User: A proline sits in the loop joining a helix to a strand on this target, a response regulatory domain-containing protein from Chloroflexota, and a nanobody is modelled against that patch. What does the nanobody have to work with there?
Target sequence: MTRTEKNKKKILLVEDEPIVGRLCTRILNAEGFEVDFVPDGRMAMRAVENTDYDLCVSDIRLPGLTGIELYERLKENKPELSLRMIFITGDTMNVNVRSFIQESGIPCLMKPFTPEKLVAAVKALLE
Starting nanobody sequence: EVQLVESGGGVVQPGGSLRLSCVASRIAFRQNSFAWYRQTPGNQRDWLATIQFVGMEFYADSVKGRFTVSRDNAKNTVYLQMNSLRPEDTALYYCRDLRYDYWGQGTLVTVSS

The two are predicted to dock like this:
């Protein structure tokens, strides 16, 4: 790894919509972050077993292992990463998801969100 | 660890307003989301409002439209503006740091005629 890679933060992006995943990847790459994009929570768990990530951006709604279940697993296995997690979500949430977000304090960006909001949230957690 | 100090409680007549403050020390403020709760004797703490560090605000139905949460990152302070107060709002009000799960000691609000 180069000297630039020592300062370059690595982000895990978990998003089952390819268009959103590619857009978020481009936004974060343009800010100098390295991004691994995976489409579901089970692949996210495999990724964290193989790579040390500095931050995770995850959709709440994922096939198989949901974003909340991913967070709960990270609290047990990768607690530092669980403290640097951001959810992205659509405008409709069931009662349980809304209650979790309201009381957990994990940052949540509502779709649609601006590139600036995504970057600001990521930079704030990585400071 | 985070220390939270609530203030601004007091006695107010129905229909009145109060602004509560929660000053956080230990410098993690900008990365933290905060919530306000209240408690009456013999009951569990009730969630009222959350403000995330990214600016999103959430409110319990019982206070929506009457209470507003806000934050001032420069002062490490979270606010709860309480308007149109009712006797049912009488309680001990707490702020909570949601990242590290610290609570303040609370500030008492009494709404009485």
């Amino acid at each position: 790894m180069t000297r630039t890679e020592k300062n370059k933060k690595k982000i895990l992006l978990v998003e089952d919509e390819p268009i959103v995943g590619r857009l978020c990847t481009r936004i974060l790459n343009a800010e100098g972050f390295e991004v691994d994009f995976v489409p579901d929570g089970r692949m996210a768990m495999r990724a964290v077993e193989n790579t040390d990530y500095d931050l995770c951006v995850s959709d709440i709604r994922l096939p198989g292992l949901t974003g909340i279940e991913l967070y709960e697993r990270l609290k047990e296995n990768k607690p530092e990463l669980s403290l640097r997690m951001i959810f992205i979500t659509g405008d409709t949430m069931n009662v349980n998801v809304r209650s979790f977000i309201q009381e957990s304090g994990i940052p949540c960006l509502m779709k649609p969100f601006t590139p600036e909001k995504l970057v600001a949230a990521v930079k704030a957690l990585l400071e | 660890e985070v220390q939270l100090v609530e203030s601004g409680g007091g006695v107010v007549q129905p229909g009145g307003s109060l602004r509560l403050s929660c000053v956080a020390s230990r410098i993690a403020f900008r990365q933290n989301s905060f919530a306000w709760y209240r408690q009456t004797p013999g009951n569990q703490r009730d969630w009222l409002a959350t403000i995330q560090f990214v600016g999103m605000e959430f409110y319990a139905d019982s206070v929506k439209g009457r209470f507003t949460v806000s934050r001032d990152n420069a002062k490490n302070t979270v606010y709860l503006q309480m308007n149109s107060l009712r006797p049912e709002d009488t309680a001990l009000y707490y702020c909570r740091d949601l990242r590290y799960d610290y609570w303040g000691q609370g500030t008492l609000v009494t709404v009485s005629s």

Model: The proline is the target's P107. Around it lie the helix end I101 to S104, the turn at G105, the strand residues C108 and L109, and a second helix offering small A120, A121 and A124 before L125. L83 sits off to one side. In the starting model, the binder's CDR2 covers P107 and both helices, CDR1 reaches G105 and A124, and CDR3 lies along E103 to G105 and reaches L83. Both the structures and the binding effects here are computed estimates, and no experiment has tested them.

User: Trial 1 makes three mutations in the nanobody: S to N at position 33 in CDR1, and Q to S at position 52 and V to L at position 54 in CDR2. What do the old residues do, and what happens?

Model: S33 hydrogen-bonds to the backbone of the target's G105 and rests against it. Q52 hydrogen-bonds to the backbone of I106 and C108 and touches P107, while V54 sits against P107 and A121. With all three changed, predicted affinity decreases, so the starting design stays the running best. The model gives no dependable placement for the new side chains. One plausible factor is that serine is shorter than glutamine and may not reach the same backbone, but the trial cannot separate the three.

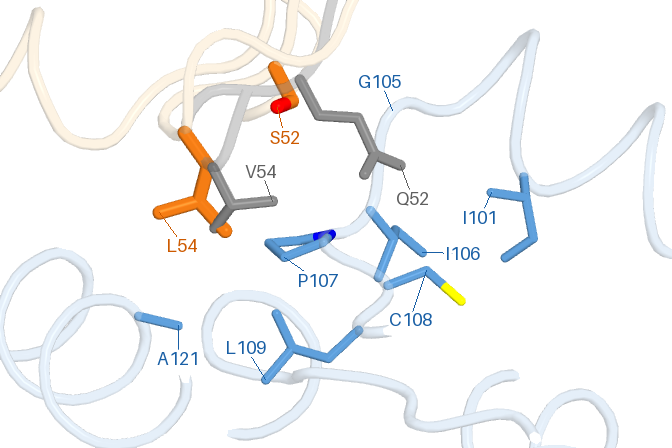
V54L and Q52S in the nanobody, old side chains gray and new ones orange, near target residues I101, G105, I106, P107, C108, L109 and A121 in blue. Throughout, dashed lines are the polar contacts of just the one model drawn; the discussion ignores those that don't recur across predictions.

User: Trial 2 is a single mutation, L to I at position 98 in CDR3. Both are greasy and equal in size, so does it matter?

Model: L98 lies against the target's E103, S104 and G105. The isoleucine version is expected to be a weaker binder, and the running best is unchanged. Where I98 would settle is unclear. Since the two side chains differ mainly in where they branch, shape probably matters at this position.

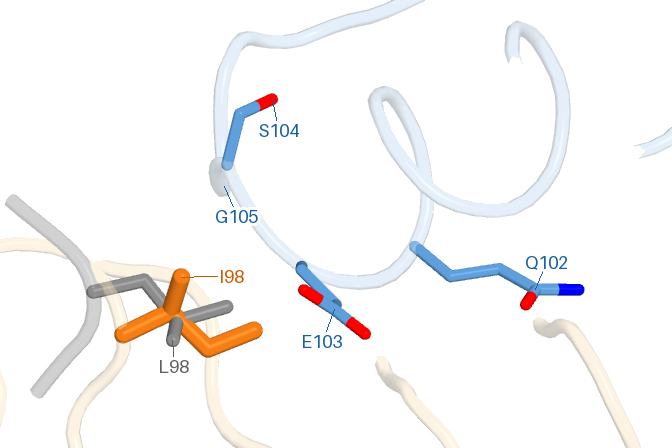
L98I in the nanobody, near target residues Q102, E103, S104 and G105.

User: Trial 3 alters four CDR2 positions of the starting design: Q to L at position 52, V to S at position 54, M to V at position 56 and F to T at position 58. What is at stake?

Model: Q52 holds the backbone of I106 and C108, and V54 covers P107 and A121. M56 touches C108 and M110, and F58 lies on I101 and Q102. Predicted affinity falls with the four together, and the running best stays put. None of the replacements has a trustworthy position in the model. Leucine's side chain cannot form the hydrogen bonds that glutamine makes, which may be part of the loss, though three other changes share the blame.

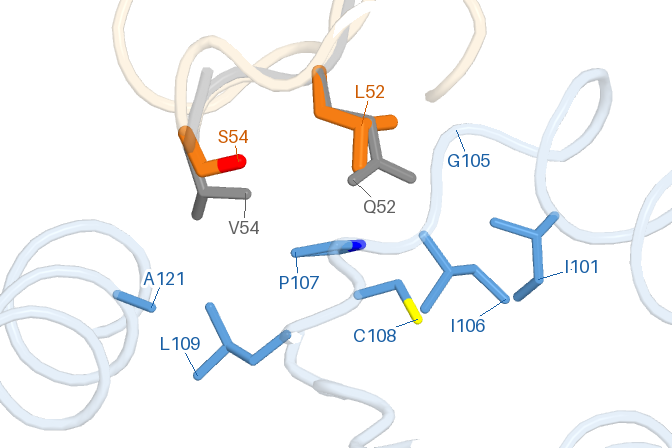
Q52L and V54S in the nanobody, the variant laid onto the earlier design's pose, near target residues I101, G105, I106, P107, C108, L109 and A121.

User: Trial 4 combines S to L at position 33, V to T at position 54 and R to S at position 99, which is in CDR3. What does R99 contribute?

Model: R99 hydrogen-bonds to the backbone of the target's L83, at the edge of the site. S33 bonds to G105's backbone, and V54 touches P107 and A121. This triple mutant is expected to be a weaker binder than the starting design, which remains the running best. The new contacts cannot be read with any certainty. Leucine at 33 cannot make a side-chain hydrogen bond, and serine at 99 is much shorter than arginine, so two polar anchors may be lost at once.

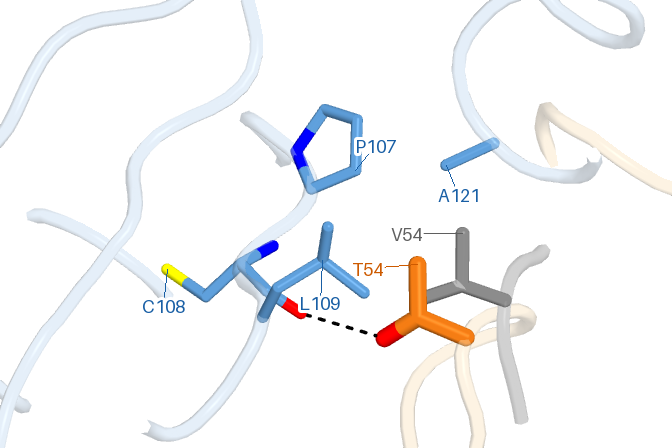
V54T in the nanobody, near target residues P107, C108, L109 and A121.

User: Trial 5 tests position 52 by itself, Q to D. Can a smaller polar residue stand in?

Model: Q52 reaches the backbone of I106 and C108 and touches P107. With aspartate there, predicted affinity decreases, and the running best is retained. D52 has no reliable pose. Aspartate is shorter than glutamine and negatively charged, so it is probably a poor substitute for a longer, neutral side chain here. Because this is a single change, the loss belongs to it.

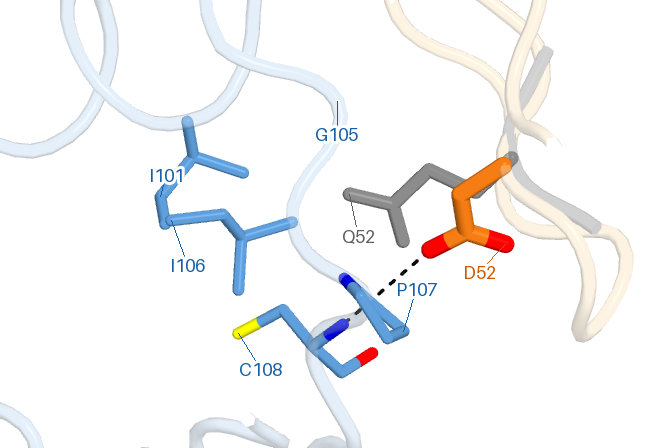
Q52D in the nanobody, near target residues I101, G105, I106, P107 and C108.

User: Trial 6 pairs that same Q to D at position 52 with M to T at position 56 and F to Y at position 58. Does the company change anything?

Model: The old residues are Q52 on the backbone of I106 and C108, M56 against C108 and M110, and F58 against I101 and Q102. The combination is again a weaker binder by prediction, so the starting design is still the running best. The model leaves the new contacts unresolved. Q52D lowers the prediction when made alone, so it is the likeliest contributor, and M56T and F58Y cannot be judged from this trial.

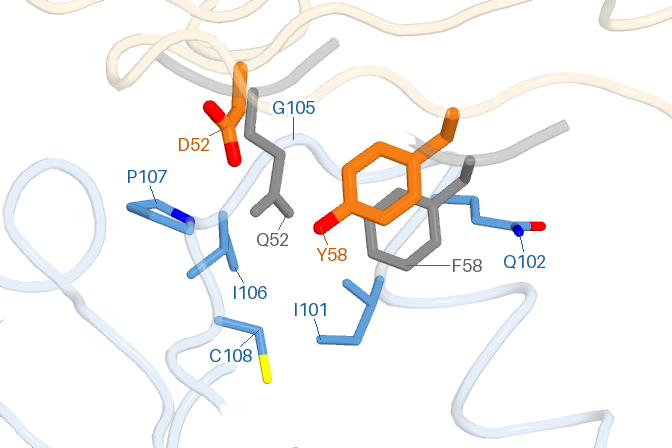
Q52D and F58Y in the nanobody, near target residues I101, Q102, G105, I106, P107 and C108.

User: Trial 7 takes the starting design and makes V to I at position 54, F to Y at position 58 and L to P at position 98. What do these three touch beforehand?

Model: V54 touches P107 and A121, F58 touches I101 and Q102, and L98 lies along E103, S104 and G105. Predicted affinity increases, and the triple mutant becomes the running best. I54 keeps both of V54's contacts, Y58 keeps only Q102, P98 keeps only S104, and M56 no longer meets M110. Fewer contacts do not explain a gain. Proline's stiffness may help hold CDR3 in shape, but the credit cannot be divided among the three.

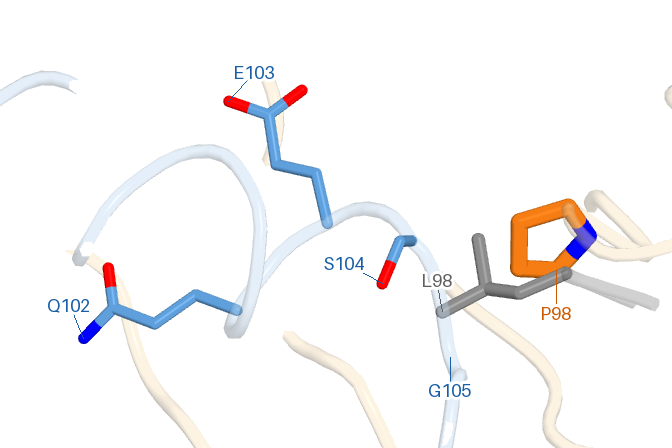
L98P in the nanobody, near target residues Q102, E103, S104 and G105.

User: Trial 8 builds on that design with F to V at position 53 in CDR2. What does the phenylalanine cover?

Model: F53 lies over P107, A124 and L125. Swapping it for valine leaves predicted affinity about the same, so the mutation is not carried forward. V53 still meets P107 and A124 but gives up L125. Q31 now touches L125 and bonds to its backbone, and Q52 bonds to the backbone of C108. Those additions may offset the smaller greasy surface.

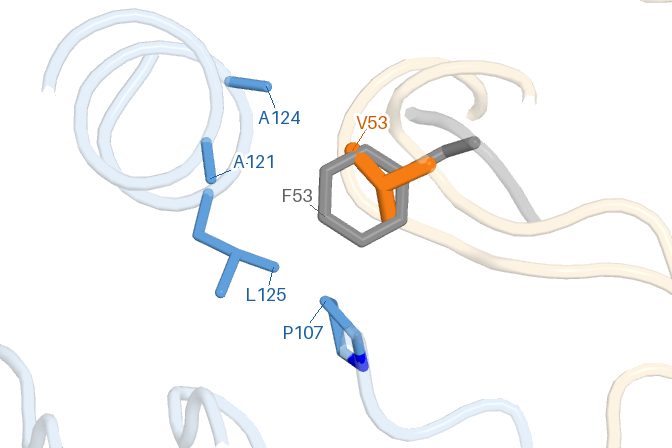
F53V in the nanobody, near target residues P107, A121, A124 and L125.

User: Trial 9 makes four mutations to the running best: F to L at position 53, Y to F at position 58, P to E at position 98 and R to H at position 99. What are the old contacts?

Model: F53 covers P107, A124 and L125, Y58 touches Q102, P98 touches S104, and R99 both contacts L83 and bonds to its backbone. Predicted affinity drops sharply, and the running best stands. The new side chains have no settled positions. A glutamate at 98 brings negative charge close to the target's E103, so repulsion is one plausible cause among four changes.

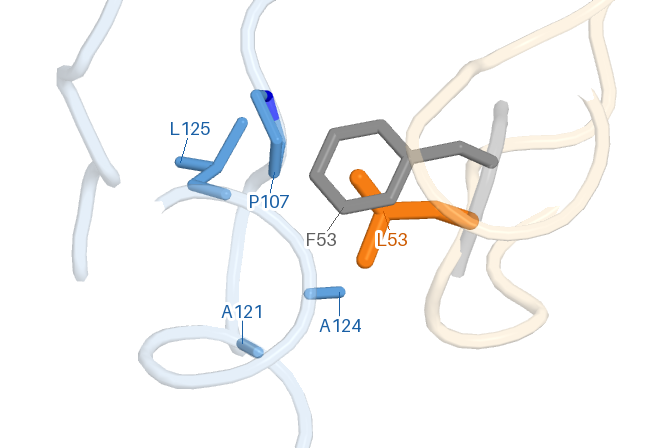
F53L in the nanobody, near target residues P107, A121, A124 and L125.

User: Trial 10 changes only position 56, M to T. Does M56 still do anything at the interface?

Model: In the running best, M56 has no steady contact with the target. The threonine version is expected to be a stronger binder, and it becomes the new running best. T56 makes no steady contact either, though Y58 regains I101. A greasy methionine that touches nothing may simply be worth less than a smaller, more polar residue.

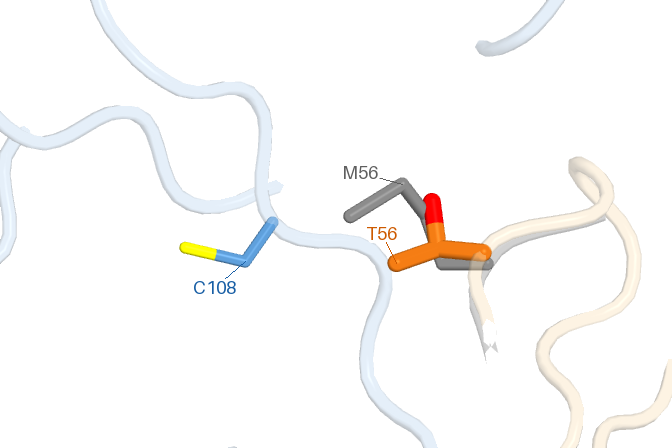
M56T in the nanobody, near target residue C108.

User: Trial 11 repeats F to V at position 53, now with T56 in place. Does the background matter?

Model: F53 again covers P107, A124 and L125. Predicted affinity barely moves, and the running best keeps its phenylalanine. V53 holds P107 and A124, while Q31 loses its bond to A124's backbone and I54 loses P107. With contacts lost and none gained, the contacts do not explain why the prediction holds level.

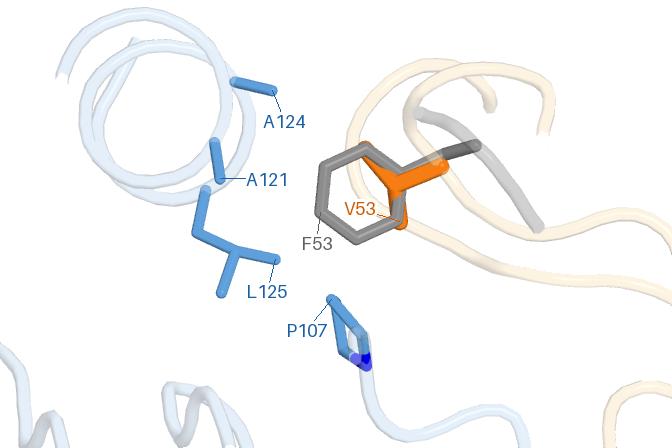
F53V in the nanobody, near target residues P107, A121, A124 and L125.

User: Trial 12 combines F to Y at position 53, Y to R at position 58 and R to K at position 99. Which contacts are exposed to change?

Model: F53 covers P107, A124 and L125, Y58 lies on I101 and Q102, and R99 holds L83. The triple mutant is a weaker binder by prediction, and the running best is kept. Y53 and K99 preserve the contacts of the residues they replace, but R58 only grazes Q102 and C108. Elsewhere, Q31 loses its bond to A124, and Q52 trades I106 and P107 for G105. Replacing an aromatic ring with a flexible charged chain at 58 is a reasonable suspect, not a proven one.

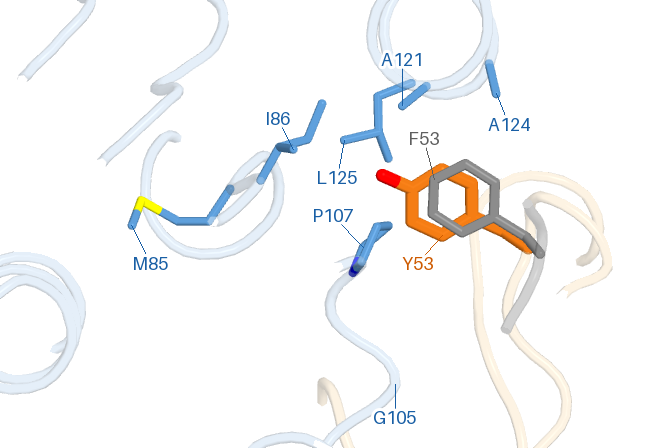
F53Y in the nanobody, near target residues M85, I86, G105, P107, A121, A124 and L125.

User: Trial 13 returns to Q to D at position 52, alone, in the current running best. What does Q52 hold now?

Model: It bonds to the backbone of I106 and touches P107. Predicted affinity falls by a large margin, so glutamine stays. D52 makes only faint contact with G105, P107 and C108, and the bond to I106 is gone. F53 picks up A121, but I54 lets go of P107. The shorter, charged side chain again looks like a poor replacement.

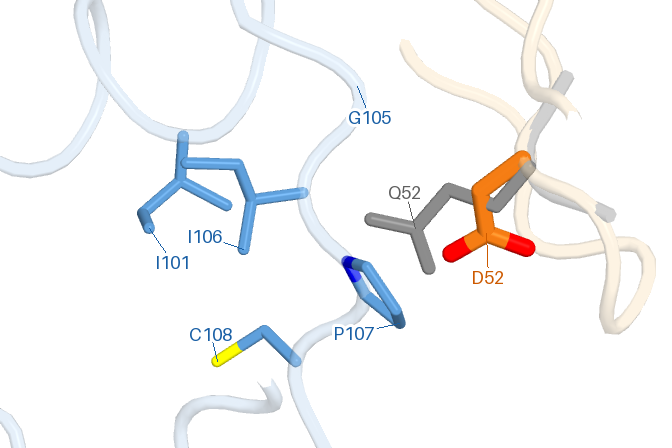
Q52D in the nanobody, near target residues I101, G105, I106, P107 and C108.

User: Trial 14 moves to CDR1, with A to I at position 28. Is that residue near the target?

Model: A28 has no steady contact with it. Even so, predicted affinity rises with isoleucine, and this becomes the running best. I28 does not touch the target either, so the contacts give no explanation. A larger greasy side chain might steady the CDR1 loop from within the nanobody.

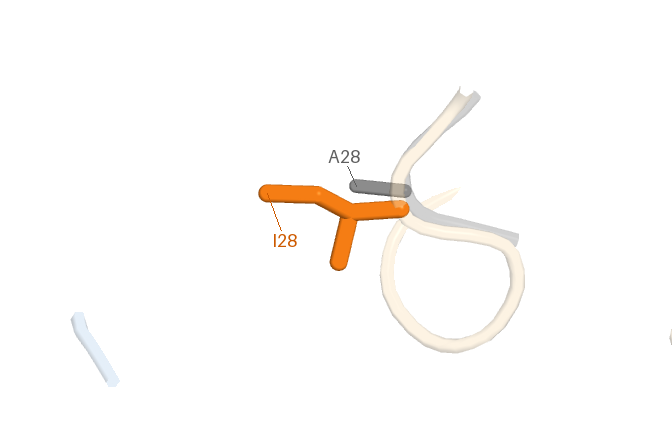
A28I in the nanobody, with no target residue close enough to be drawn.

User: Trial 15 makes four CDR2 mutations: Q to D at position 52, F to V at position 53, G to D at position 55 and E to T at position 57. What do the old residues do?

Model: Q52 bonds to I106's backbone and touches P107, and F53 covers P107, A124 and L125. G55 and E57 have no steady target contact. Together the four are expected to make a stronger binder, and they join the running best. D52 only brushes G105 and P107, V53 meets A124 and L125, and D55 and T57 touch nothing steadily. Q31's bond to A124, I54's contact with P107 and Y58's with I101 all disappear. The contacts therefore do not account for the gain. Since Q52D alone is unfavorable twice and F53V alone is neutral twice, the benefit may depend on G55D, E57T or the combination, and no trial separates them.

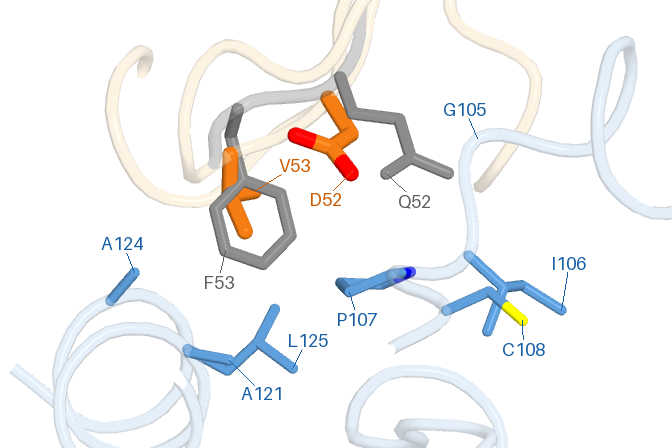
F53V and Q52D in the nanobody, near target residues G105, I106, P107, C108, A121, A124 and L125.

User: Trial 16 puts a large aromatic at position 54, I to Y. What is there now?

Model: I54 nestles against A120 and A121. With tyrosine, predicted affinity falls steeply, and I54 stays in the running best. Y54 actually gains contacts, touching P107, A121 and A124 and bonding to A121's backbone. P98 also reaches E103, while V53 loses A124. The contact count would not foretell this loss, but tyrosine's bulk may be too much for a surface of small alanines.

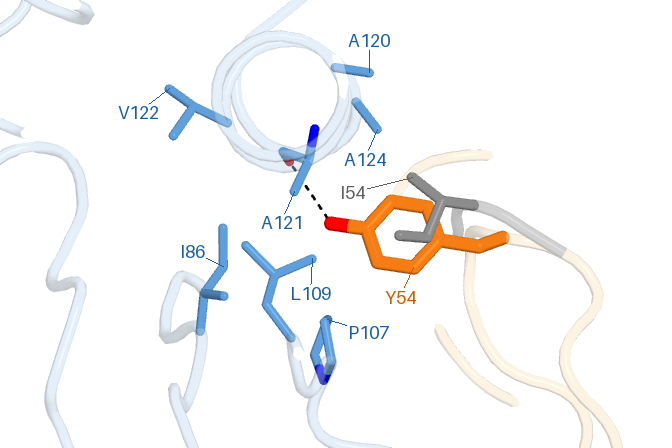
I54Y in the nanobody, near target residues I86, P107, L109, A120, A121, V122 and A124.

User: Which design is the overall best, then, and how does it sit on the target?

Model: It is the design from trial 15, and its predicted affinity is far higher than the starting design's. In its model, R30 and Q31 bond to the backbone of E127, and Q31 also touches L125. S33 holds G105, Y37 bonds to E103, W47 covers Q102 and E103, and T50 bonds to Q102's backbone. V53 meets A124 and L125, I54 meets A120 and A121, Y58 meets Q102, and P98 meets S104. R99 and Y100 both contact L83, and R99 bonds to its backbone.
Final nanobody sequence: EVQLVESGGGVVQPGGSLRLSCVASRIIFRQNSFAWYRQTPGNQRDWLATIDVIDTTYYADSVKGRFTVSRDNAKNTVYLQMNSLRPEDTALYYCRDPRYDYWGQGTLVTVSS

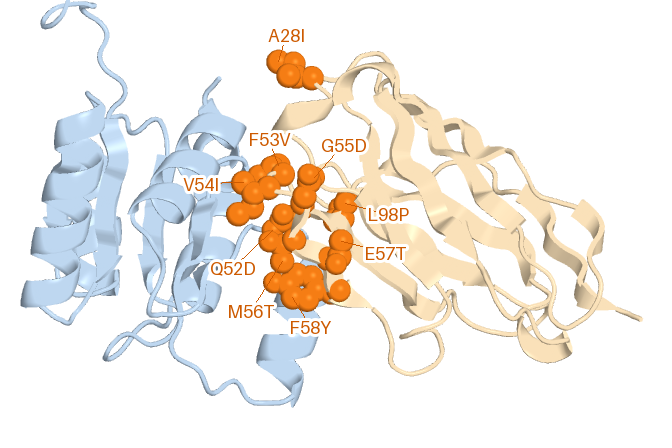
The whole final complex, target pale blue and nanobody pale orange, with the side chains that differ from the start as orange spheres.

User: So what does this target want from a binder?

Model: The predictions favor a compact greasy residue at 54 against the alanine helix. Isoleucine arrives in a favorable combination, tyrosine alone is strongly unfavorable, and leucine, serine and threonine appear only in losing combinations. At 53, phenylalanine and valine score alike when exchanged alone, so a greasy side chain seems enough.

At 58 an aromatic looks sensible against Q102. Tyrosine appears in both winning and losing combinations, while threonine and arginine appear only in losing ones. At 98 proline is favored as part of a combination, isoleucine is worse than leucine, and glutamate near E103 is best avoided.

The polar anchors deserve care. Serine at 33 suits G105 and arginine at 99 suits L83, and every combination replacing either one loses, though neither is tested alone. Position 52 stays unsettled: glutamine beats aspartate in single swaps, yet aspartate sits in the best design alongside three other changes. W47 and T50 hold the Q102 side throughout and are never varied.

Finally, residues that miss the target can still count. Threonine at 56 and isoleucine at 28 each raise the prediction alone without touching it, so contacts are a useful guide but not a full account.